# Mutating an antibody Fv against a Methanobrevibacter phage-related protein

The target is a phage-related protein from Methanobrevibacter: MSNNYLPKKLEIKYSHQIDGTKSIKLLNGTLLVNNPNPELIDINQIDEEKWIEFWDAVEKIGLWDLEEVYESCTLDGGFTWKIEIEYGNREINSYGANMEPKIIMGDKVYSVLEELYKSIEELISLD

The starting Fv, with its heavy (H:) and light (L:) chains each numbered sequentially: VH: QVQLVQSGAEVKKPGSSVKVSCKASGGSLGAFVVNWVRQAPGQGLEWMGGIVLFFDLINYAQKFQGRVTITADKSTSTAYMELSSLRSEDTAVYYCARRSIIVIPVHPRKEVWGQGTTVTVSS VL: QSVLTQPPSASGTPGQRVTISCSGSSSIMDSSDINWYQQLPGTAPKLLIYDNNKRASGVPDRFSGSKSGTSASLAISGLQSEDEADYYCAATNGNSLKEVFGGGIKLTVL

Computed backbone of the complex, before any changes:
Amino acid sequence: MSNNYLPKKLEIKYSHQIDGTKSIKLLNGTLLVNNPNPELIDINQIDEEKWIEFWDAVEKIGLWDLEEVYESCTLDGGFTWKIEIEYGNREINSYGANMEPKIIMGDKVYSVLEELYKSIEELISLD
Amino acid sequence: QVQLVQSGAEVKKPGSSVKVSCKASGGSLGAFVVNWVRQAPGQGLEWMGGIVLFFDLINYAQKFQGRVTITADKSTSTAYMELSSLRSEDTAVYYCARRSIIVIPVHPRKEVWGQGTTVTVSS
Amino acid sequence: QSVLTQPPSASGTPGQRVTISCSGSSSIMDSSDINWYQQLPGTAPKLLIYDNNKRASGVPDRFSGSKSGTSASLAISGLQSEDEADYYCAATNGNSLKEVFGGGIKLTVL
């Protein structure tokens, strides 16, 4: 355990039949990123402040409170996703096919997966 | 199962302030609406205000504007409601309630209420 | 005085269907969705119905809600003794969080 702002486990994958696959996985201190080109990022190259901002975003979108499975009964497949994270005393294991959690308040509608991926892009954006 | 645990009963003098806490056990606050509702003895329910952190939105009932402050601490999963310039008519049970703004079309909404905090304002 | 008007009391007998009403101005009712809450004596309120006619988690299907014009209704079929409680309607605005409760109605099961 190096620092309390680093995850023990981080794997996020999104696969769309037409648009391909995006993924990020933590393995032995290295983030294996595919978006869409593969990259290797040393976890220590990401500032503590960027990690803290990422965890604030994860908390804000309600990621820890997702259900384990989101599946549609439709036969037309379009996308699958999975989220596996262990951070401090928080954990999530959530999977879906052709269904995604949405944040809805009145007229405002947000995709939890889209918000998560925006936060990942900000996390791994090395200047 | 998420539970909301509120701070204990308080006895206050007129002109003072009270701050009631509402801690969510087993959940988070970010993608939730947290509402504050009070009930004076023998009276109905009265909405005071609410907060949702995802949208950076806080709103108050007009009656309490200027006297009420609602805040939240994500790190402790605790929401707070502070009411200032207390009067005898502020004697009431104060409730917090939480609902998710994450929608799953086939799942019914779940709303959880705290046990209530009795605030008595007397000279 | 309340923006939403509810009769102060209602009664029914076990097994009966009871309808509880809630009304307000067109300006409030046209811009709002209606929730219904049950409050048993000495307890916190419990959400029964949200968005006019949707049952909250764990609420039996004998509870139903509707809204038409300037009026909303909570119907309870198969009335049971444990349904004796106070019932509140509330007008809600999803964009602003604002919520306005009616004055409440005491339901007695005879």
């Amino acid at each position: 355990m190096s620092n309390n702002y680093l995850p023990k486990k981080l794997e996020i994958k999104y696969s769309h039949q037409i648009d391909g696959t995006k993924s990020i996985k933590l393995l032995n201190g290295t983030l294996l990123v595919n978006n869409p080109n593969p990259e290797l990022i040393d976890i220590n190259q990401i500032d503590e402040e960027k990690w803290i901002e990422f965890w604030d975003a994860v908390e804000k979108i309600g990621l820890w409170d997702l259900e384990e499975v989101y599946e549609s009964c439709t036969l037309d497949g379009g996308f699958t996703w999975k989220i596996e994270i262990e951070y401090g005393n928080r954990e999530i294991n959530s999977y879906g096919a052709n269904m995604e959690p949405k944040i809805i308040m009145g007229d405002k509608v947000y995709s939890v997966l889209e918000e998560l991926y925006k936060s990942i892009e900000e996390l791994i954006s090395l200047d | 199962q998420v539970q909301l645990v509120q701070s204990g009963a308080e006895v206050k003098k007129p002109g003072s302030s009270v701050k009631v806490s509402c801690k969510a056990s087993g959940g988070s606050l970010g993608a939730f609406v947290v509402n504050w509702v009070r009930q004076a003895p023998g009276q109905g329910l009265e909405w005071m205000g609410g907060i949702v952190l995802f949208f950076d939105l806080i709103n108050y009932a007009q009656k309490f504007q200027g006297r009420v402050t609602i805040t939240a601490d994500k790190s402790t999963s605790t929401a707070y409601m502070e009411l200032s310039s207390l009067r005898s008519e502020d004697t009431a049970v104060y409730y917090c309630a939480r609902r998710s703004i994450i929608v799953i079309p086939v799942h019914p909404r779940k709303e959880v209420w705290g046990q209530g905090t009795t605030v008595t304002v007397s000279s | 005085q309340s923006v939403l008007t509810q009769p102060p009391s209602a009664s029914g007998t076990p097994g009966q269907r009871v309808t509880i009403s809630c009304s307000g101005s067109s300006s409030i009712m046209d811009s709002s969705d209606i929730n219904w809450y049950q409050q048993l004596p000495g307890t916190a309120p419990k959400l029964l119905i949200y968005d006019n006619n949707k049952r909250a988690s764990g609420v039996p299907d004998r509870f139903s809600g509707s809204k038409s014009g300037t009026s909303a209704s909570l119907a309870i079929s198969g009335l049971q003794s444990e349904d004796e409680a106070d019932y509140y309607c509330a007008a809600t605005n999803g964009n602003s969080l604002k919520e306005v409760f009616g004055g409440g109605i005491k339901l007695t099961v005879l």

All structures and outcomes here are computed from models of the binding interface, and none is measured.

## 1. H:D56T

What happens when H:D56T puts threonine in CDR-H2?

Predicted binding is about the same, so the starting design remains the baseline. The aspartate forms a salt bridge with target K60, which threonine only grazes. A new hydrogen bond from the H:F54 backbone to K60 may compensate.

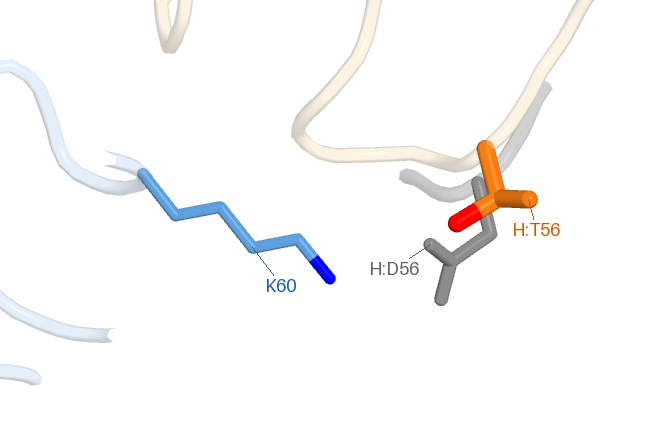
H:D56T beside target K60, with the old side chain gray, the new one orange and the target blue. Each close-up shows one of several predicted models, with close polar atoms joined by dashes; the discussion ignores those that don't recur across predictions.

## 2. H:F32Y

Does the hydroxyl added by H:F32Y matter in CDR-H1?

The mutation is predicted to be harmless, but it is not carried forward. Both rings rest against target D65, and tyrosine adds a hydrogen bond to it. That bond may only repay the cost of displacing water.

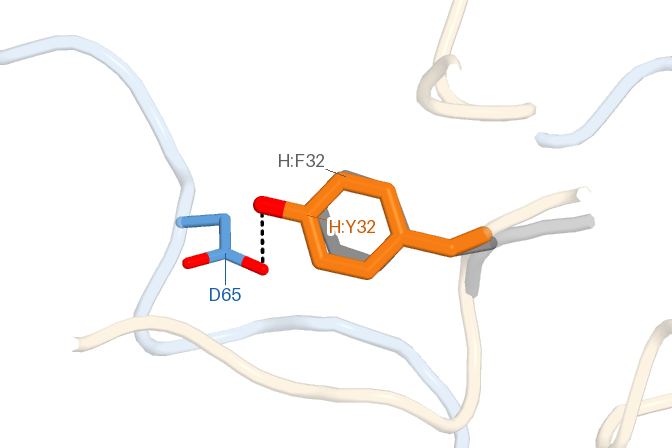
H:F32Y beside target D65.

## 3. H:I101L

How does H:I101L, which moves a side-chain branch in CDR-H3, fare?

It ranks higher and becomes the baseline. The backbone hydrogen bond with target I104 persists, while the side chain shifts from target I103 to M105. Elsewhere, H:V52 leaves M105, and H:K74 meets target K60 as H:F54 leaves it. Leucine may fit this hydrophobic strand better, though the contacts show no single cause.

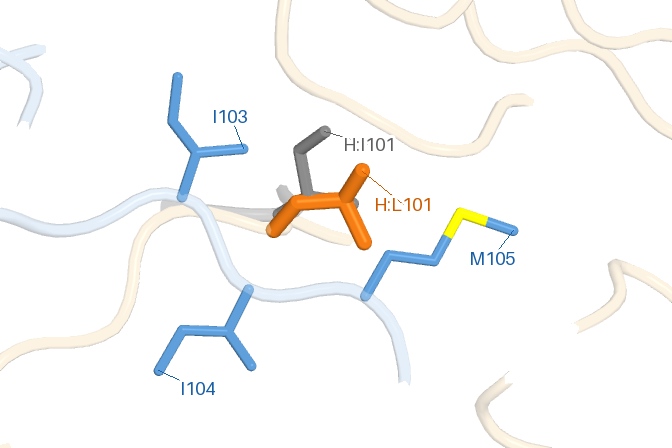
H:I101L with target I103, I104 and M105.

## 4. H:I102R

What does H:I102R do at the next CDR-H3 position?

Predicted binding is far weaker, and isoleucine stays. It lies against target G62 and P101, whereas the arginine mutant cannot be placed reliably. A long, charged side chain probably suits this nonpolar spot poorly.

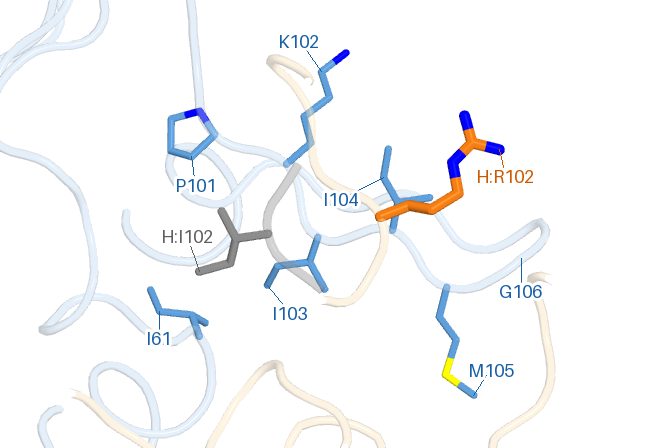
H:I102R laid onto the baseline's pose, with target I61 and P101 through G106.

## 5. H:V103G

How does the complex respond when H:V103G removes a CDR-H3 side chain?

The mutant ranks level with the baseline, which keeps its valine. Packing against target I104 disappears, but the backbone hydrogen bond with target K102 survives. H:V106 also reaches target M99, while H:K74 leaves K60. The backbone seems to matter more here than the side chain.

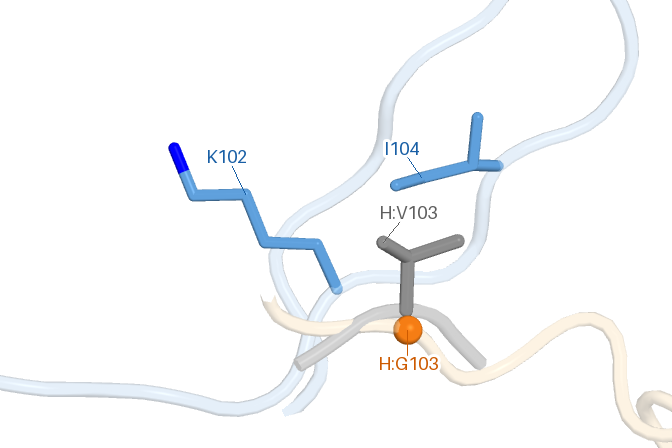
H:V103G with target K102 and I104.

## 6. H:G30R

What follows when H:G30R places arginine in CDR-H1?

The mutation is predicted to be harmful and is dropped. Glycine just brushes target E59 and K60, and the mutant has no dependable pose to interpret. The loop may need glycine's small size or backbone freedom.

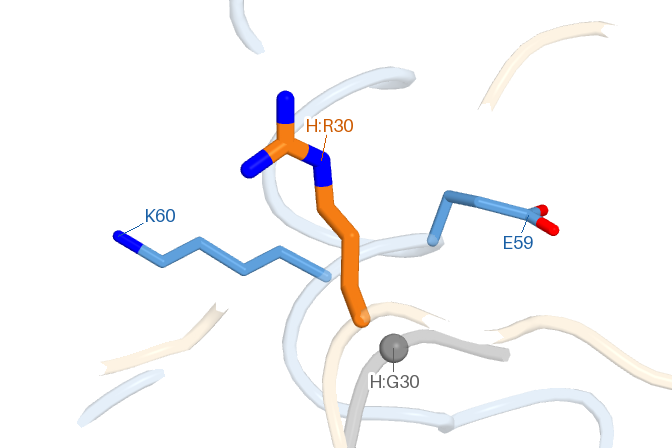
H:G30R near target E59 and K60.

## 7. H:S28W

Where does H:S28W, with a large ring in CDR-H1, rank?

It ranks lower, so serine stays. Serine hydrogen-bonds to target D65 through both backbone and side chain. Tryptophan trades these bonds for packing against target E59, W64 and R90, while H:G27 and H:S77 lose their bonds to R90. The added surface apparently cannot replace this polar network.

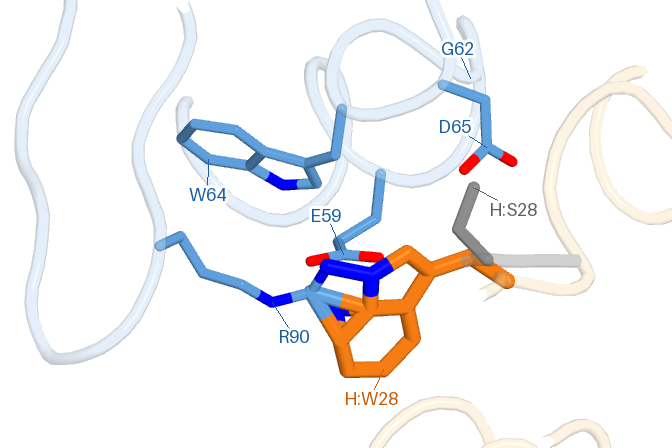
H:S28W with target E59, G62, W64, D65 and R90.

## 8. L:S96T

What is the effect of the methyl group that L:S96T adds to CDR-L3?

Predicted binding is stronger, and the mutation joins H:L101 in the baseline. Serine skims target M105, while threonine has no lasting target contact. H:L101 also leaves M105, and L:N95 loses its hydrogen bond to the target D107 backbone. These contacts do not explain the gain.

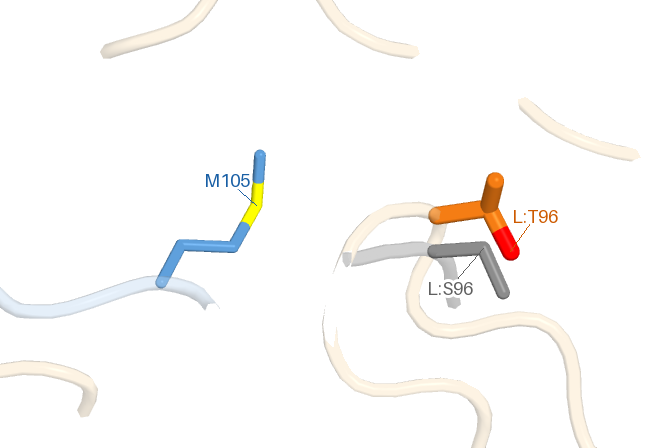
L:S96T near target M105.

## 9. H:F54Y

How does tyrosine compare with phenylalanine in the CDR-H2 mutant H:F54Y?

It is predicted to destabilize the complex and is not kept. Both rings contact target I61, I103 and Y110, but tyrosine exchanges E115 for K60. Elsewhere, H:I104 shifts from target E67 to M99. The hydroxyl may be awkward to accommodate in this largely hydrophobic site.

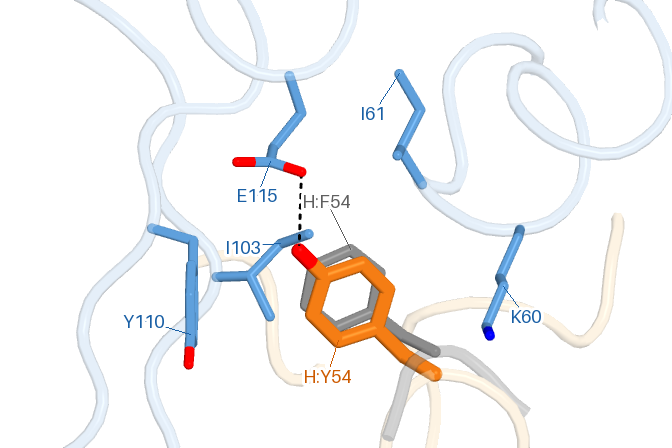
H:F54Y with target K60, I61, I103, Y110 and E115.

## 10. H:S28H

What does histidine bring to CDR-H1 in H:S28H?

The mutant ranks far lower, leaving the baseline unchanged. Histidine hydrogen-bonds to target E59 and leans on E59, W64 and R90. As with tryptophan, the bonds to target D65 vanish, along with that from H:G27 to R90. This again suggests that serine's small size and hydroxyl sustain the network.

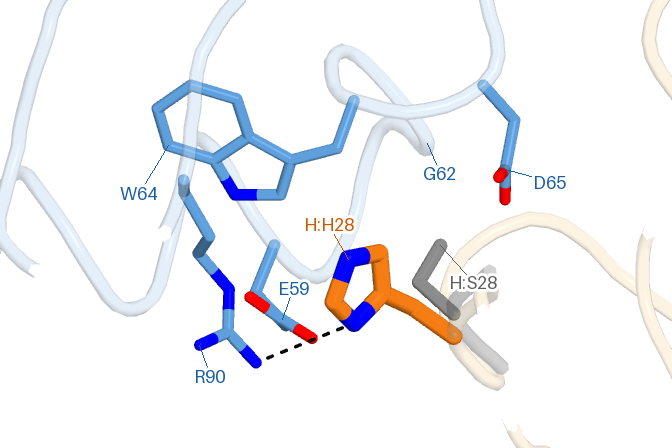
H:S28H with target E59, G62, W64, D65 and R90.

## 11. H:D56Y

What happens when H:D56Y exchanges a CDR-H2 charge for a ring?

Predicted binding weakens, so aspartate remains. The salt bridge with target K60 gives way to simple packing, and H:K74 loses touch with target D56 and K60. Since threonine gives up the same bridge harmlessly, tyrosine's bulk is the likelier problem.

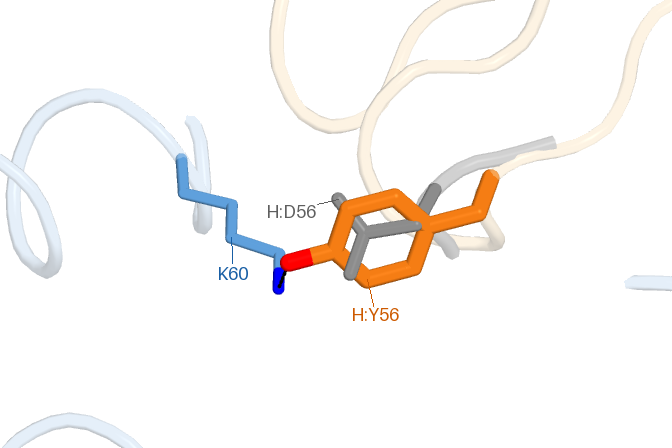
H:D56Y beside target K60.

## 12. H:G30D

How does CDR-H1 take the negative charge of H:G30D?

The mutation is predicted to be very harmful, and glycine stays. Aspartate presses against target K60, which glycine only grazes, but H:G27, H:A31 and H:F54 lose contact with target R90, I103 and E115, respectively. Arginine also ranks lower, so a side chain here may disturb the loop, with repulsion from target E59 perhaps adding to aspartate's cost.

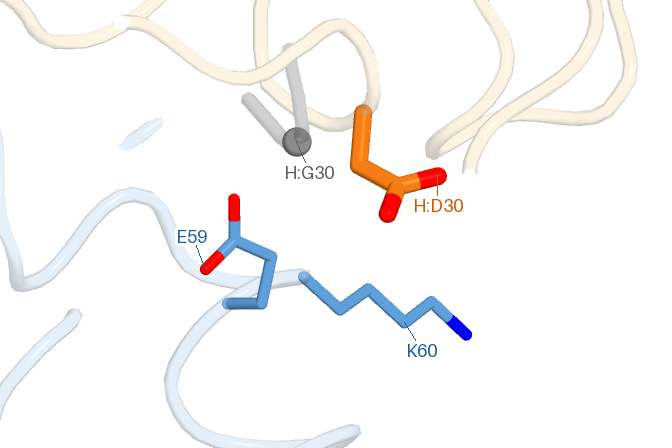
H:G30D near target E59 and K60.

## 13. H:R98S

What comes of shortening a side chain at the base of CDR-H3 with H:R98S?

The mutant ranks lower and is set aside. Arginine forms a salt bridge with target D65, whereas serine makes no persistent target contact. Losing that charge pair is the likely cause, although other contacts also go, including the hydrogen bond from H:S77 to target E59.

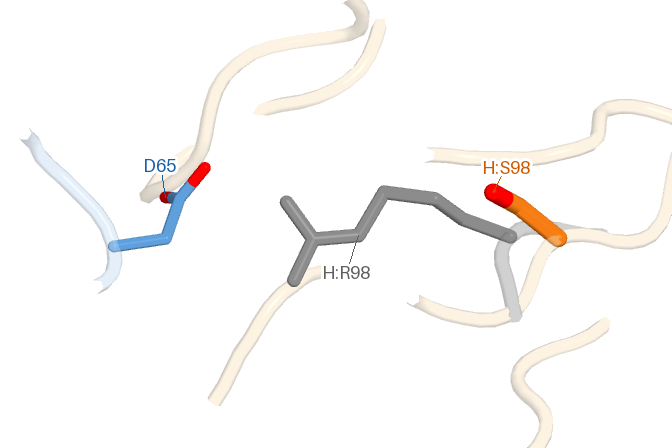
H:R98S near target D65.

## 14. H:S28D

How does a short, acidic side chain fare in CDR-H1 with H:S28D?

It is predicted to destabilize the complex greatly and is not kept. The mutant's pose is too uncertain to assign contacts. Aspartate lacks the hydroxyl that bonds serine to target D65, and it probably repels both D65 and E59.

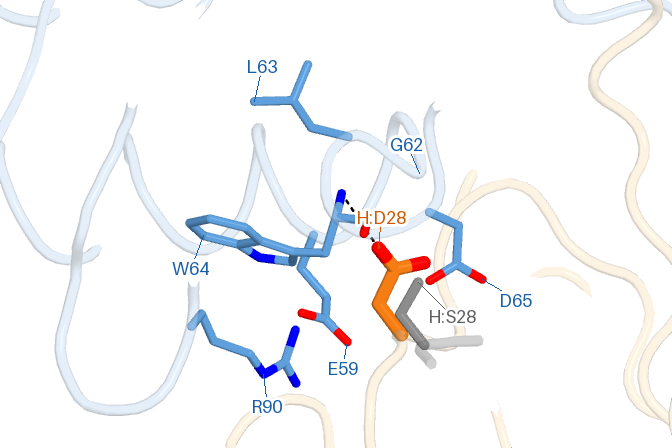
H:S28D with target E59, G62 through D65, and R90.

## 15. H:L53Y

What does the larger side chain of H:L53Y do in CDR-H2?

Predicted binding is weaker, so leucine stays. It scarcely reaches target K60, while tyrosine settles against that lysine and H:K74 loses contact with it. H:I104 also trades target E67 for P101. As with H:D56Y, extra bulk beside K60 may unsettle the interface.

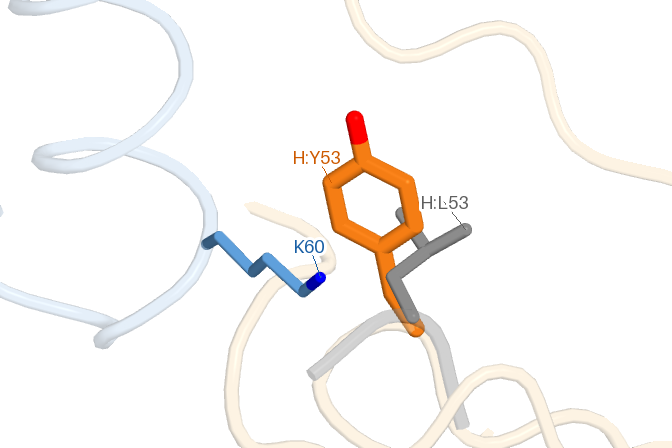
H:L53Y beside target K60.

## 16. H:I104S

What results when H:I104S makes a CDR-H3 position small and polar?

The mutation is predicted to be helpful and enters the baseline. Serine keeps isoleucine's contact with target Y70 but gives up E67. H:H107 now lies against E67 instead of hydrogen-bonding to it, and bonds to the target V69 backbone. H:V106 gains target M99, while H:I102 loses P101. The smaller residue may let the loop settle more favorably.

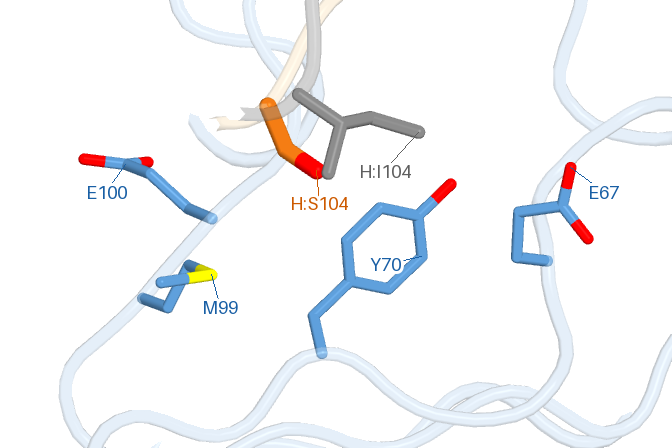
H:I104S with target E67, Y70, M99 and E100.

## What this target wants from a binder

The best design carries H:I101L, H:I104S and L:S96T, and ranks far higher than the start, with a confidently predicted interface: VH: QVQLVQSGAEVKKPGSSVKVSCKASGGSLGAFVVNWVRQAPGQGLEWMGGIVLFFDLINYAQKFQGRVTITADKSTSTAYMELSSLRSEDTAVYYCARRSLIVSPVHPRKEVWGQGTTVTVSS VL: QSVLTQPPSASGTPGQRVTISCSGSSSIMDSSDINWYQQLPGTAPKLLIYDNNKRASGVPDRFSGSKSGTSASLAISGLQSEDEADYYCAATNGNTLKEVFGGGIKLTVL

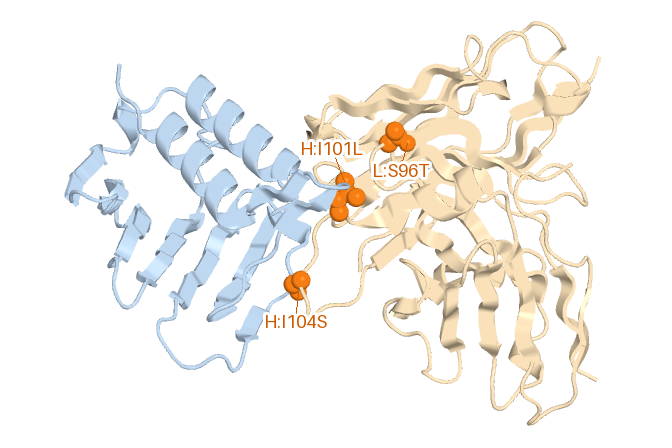
The final complex, with the target pale blue, the binder pale orange and the mutated side chains as orange spheres.

In CDR-H1, the predictions favor a small hydrogen-bond donor, H:S28, facing target D65, and glycine at H:G30. Nearby, the positive charge of H:R98 pairs with the same D65. Rings or an acid in place of H:S28, and either charge in place of H:G30, are best avoided.

Around target I61, I103, M105 and Y110, they favor hydrophobic side chains. H:F54 outranks tyrosine, while H:F55, H:L57 and L:L97 cover M105, though these positions are untested. Beside target K60, the H:D56 salt bridge appears dispensable, but tyrosine there or in place of H:L53 ranks lower.

In CDR-H3, H:L101 and H:V103 pair their backbones with the target strand at I104 and K102, and the valine side chain seems optional. The predictions favor leucine over isoleucine at H:L101, a nonpolar residue over arginine at H:I102, and the small H:S104 beside target Y70. They also favor L:T96 in CDR-L3, for reasons the contacts leave open.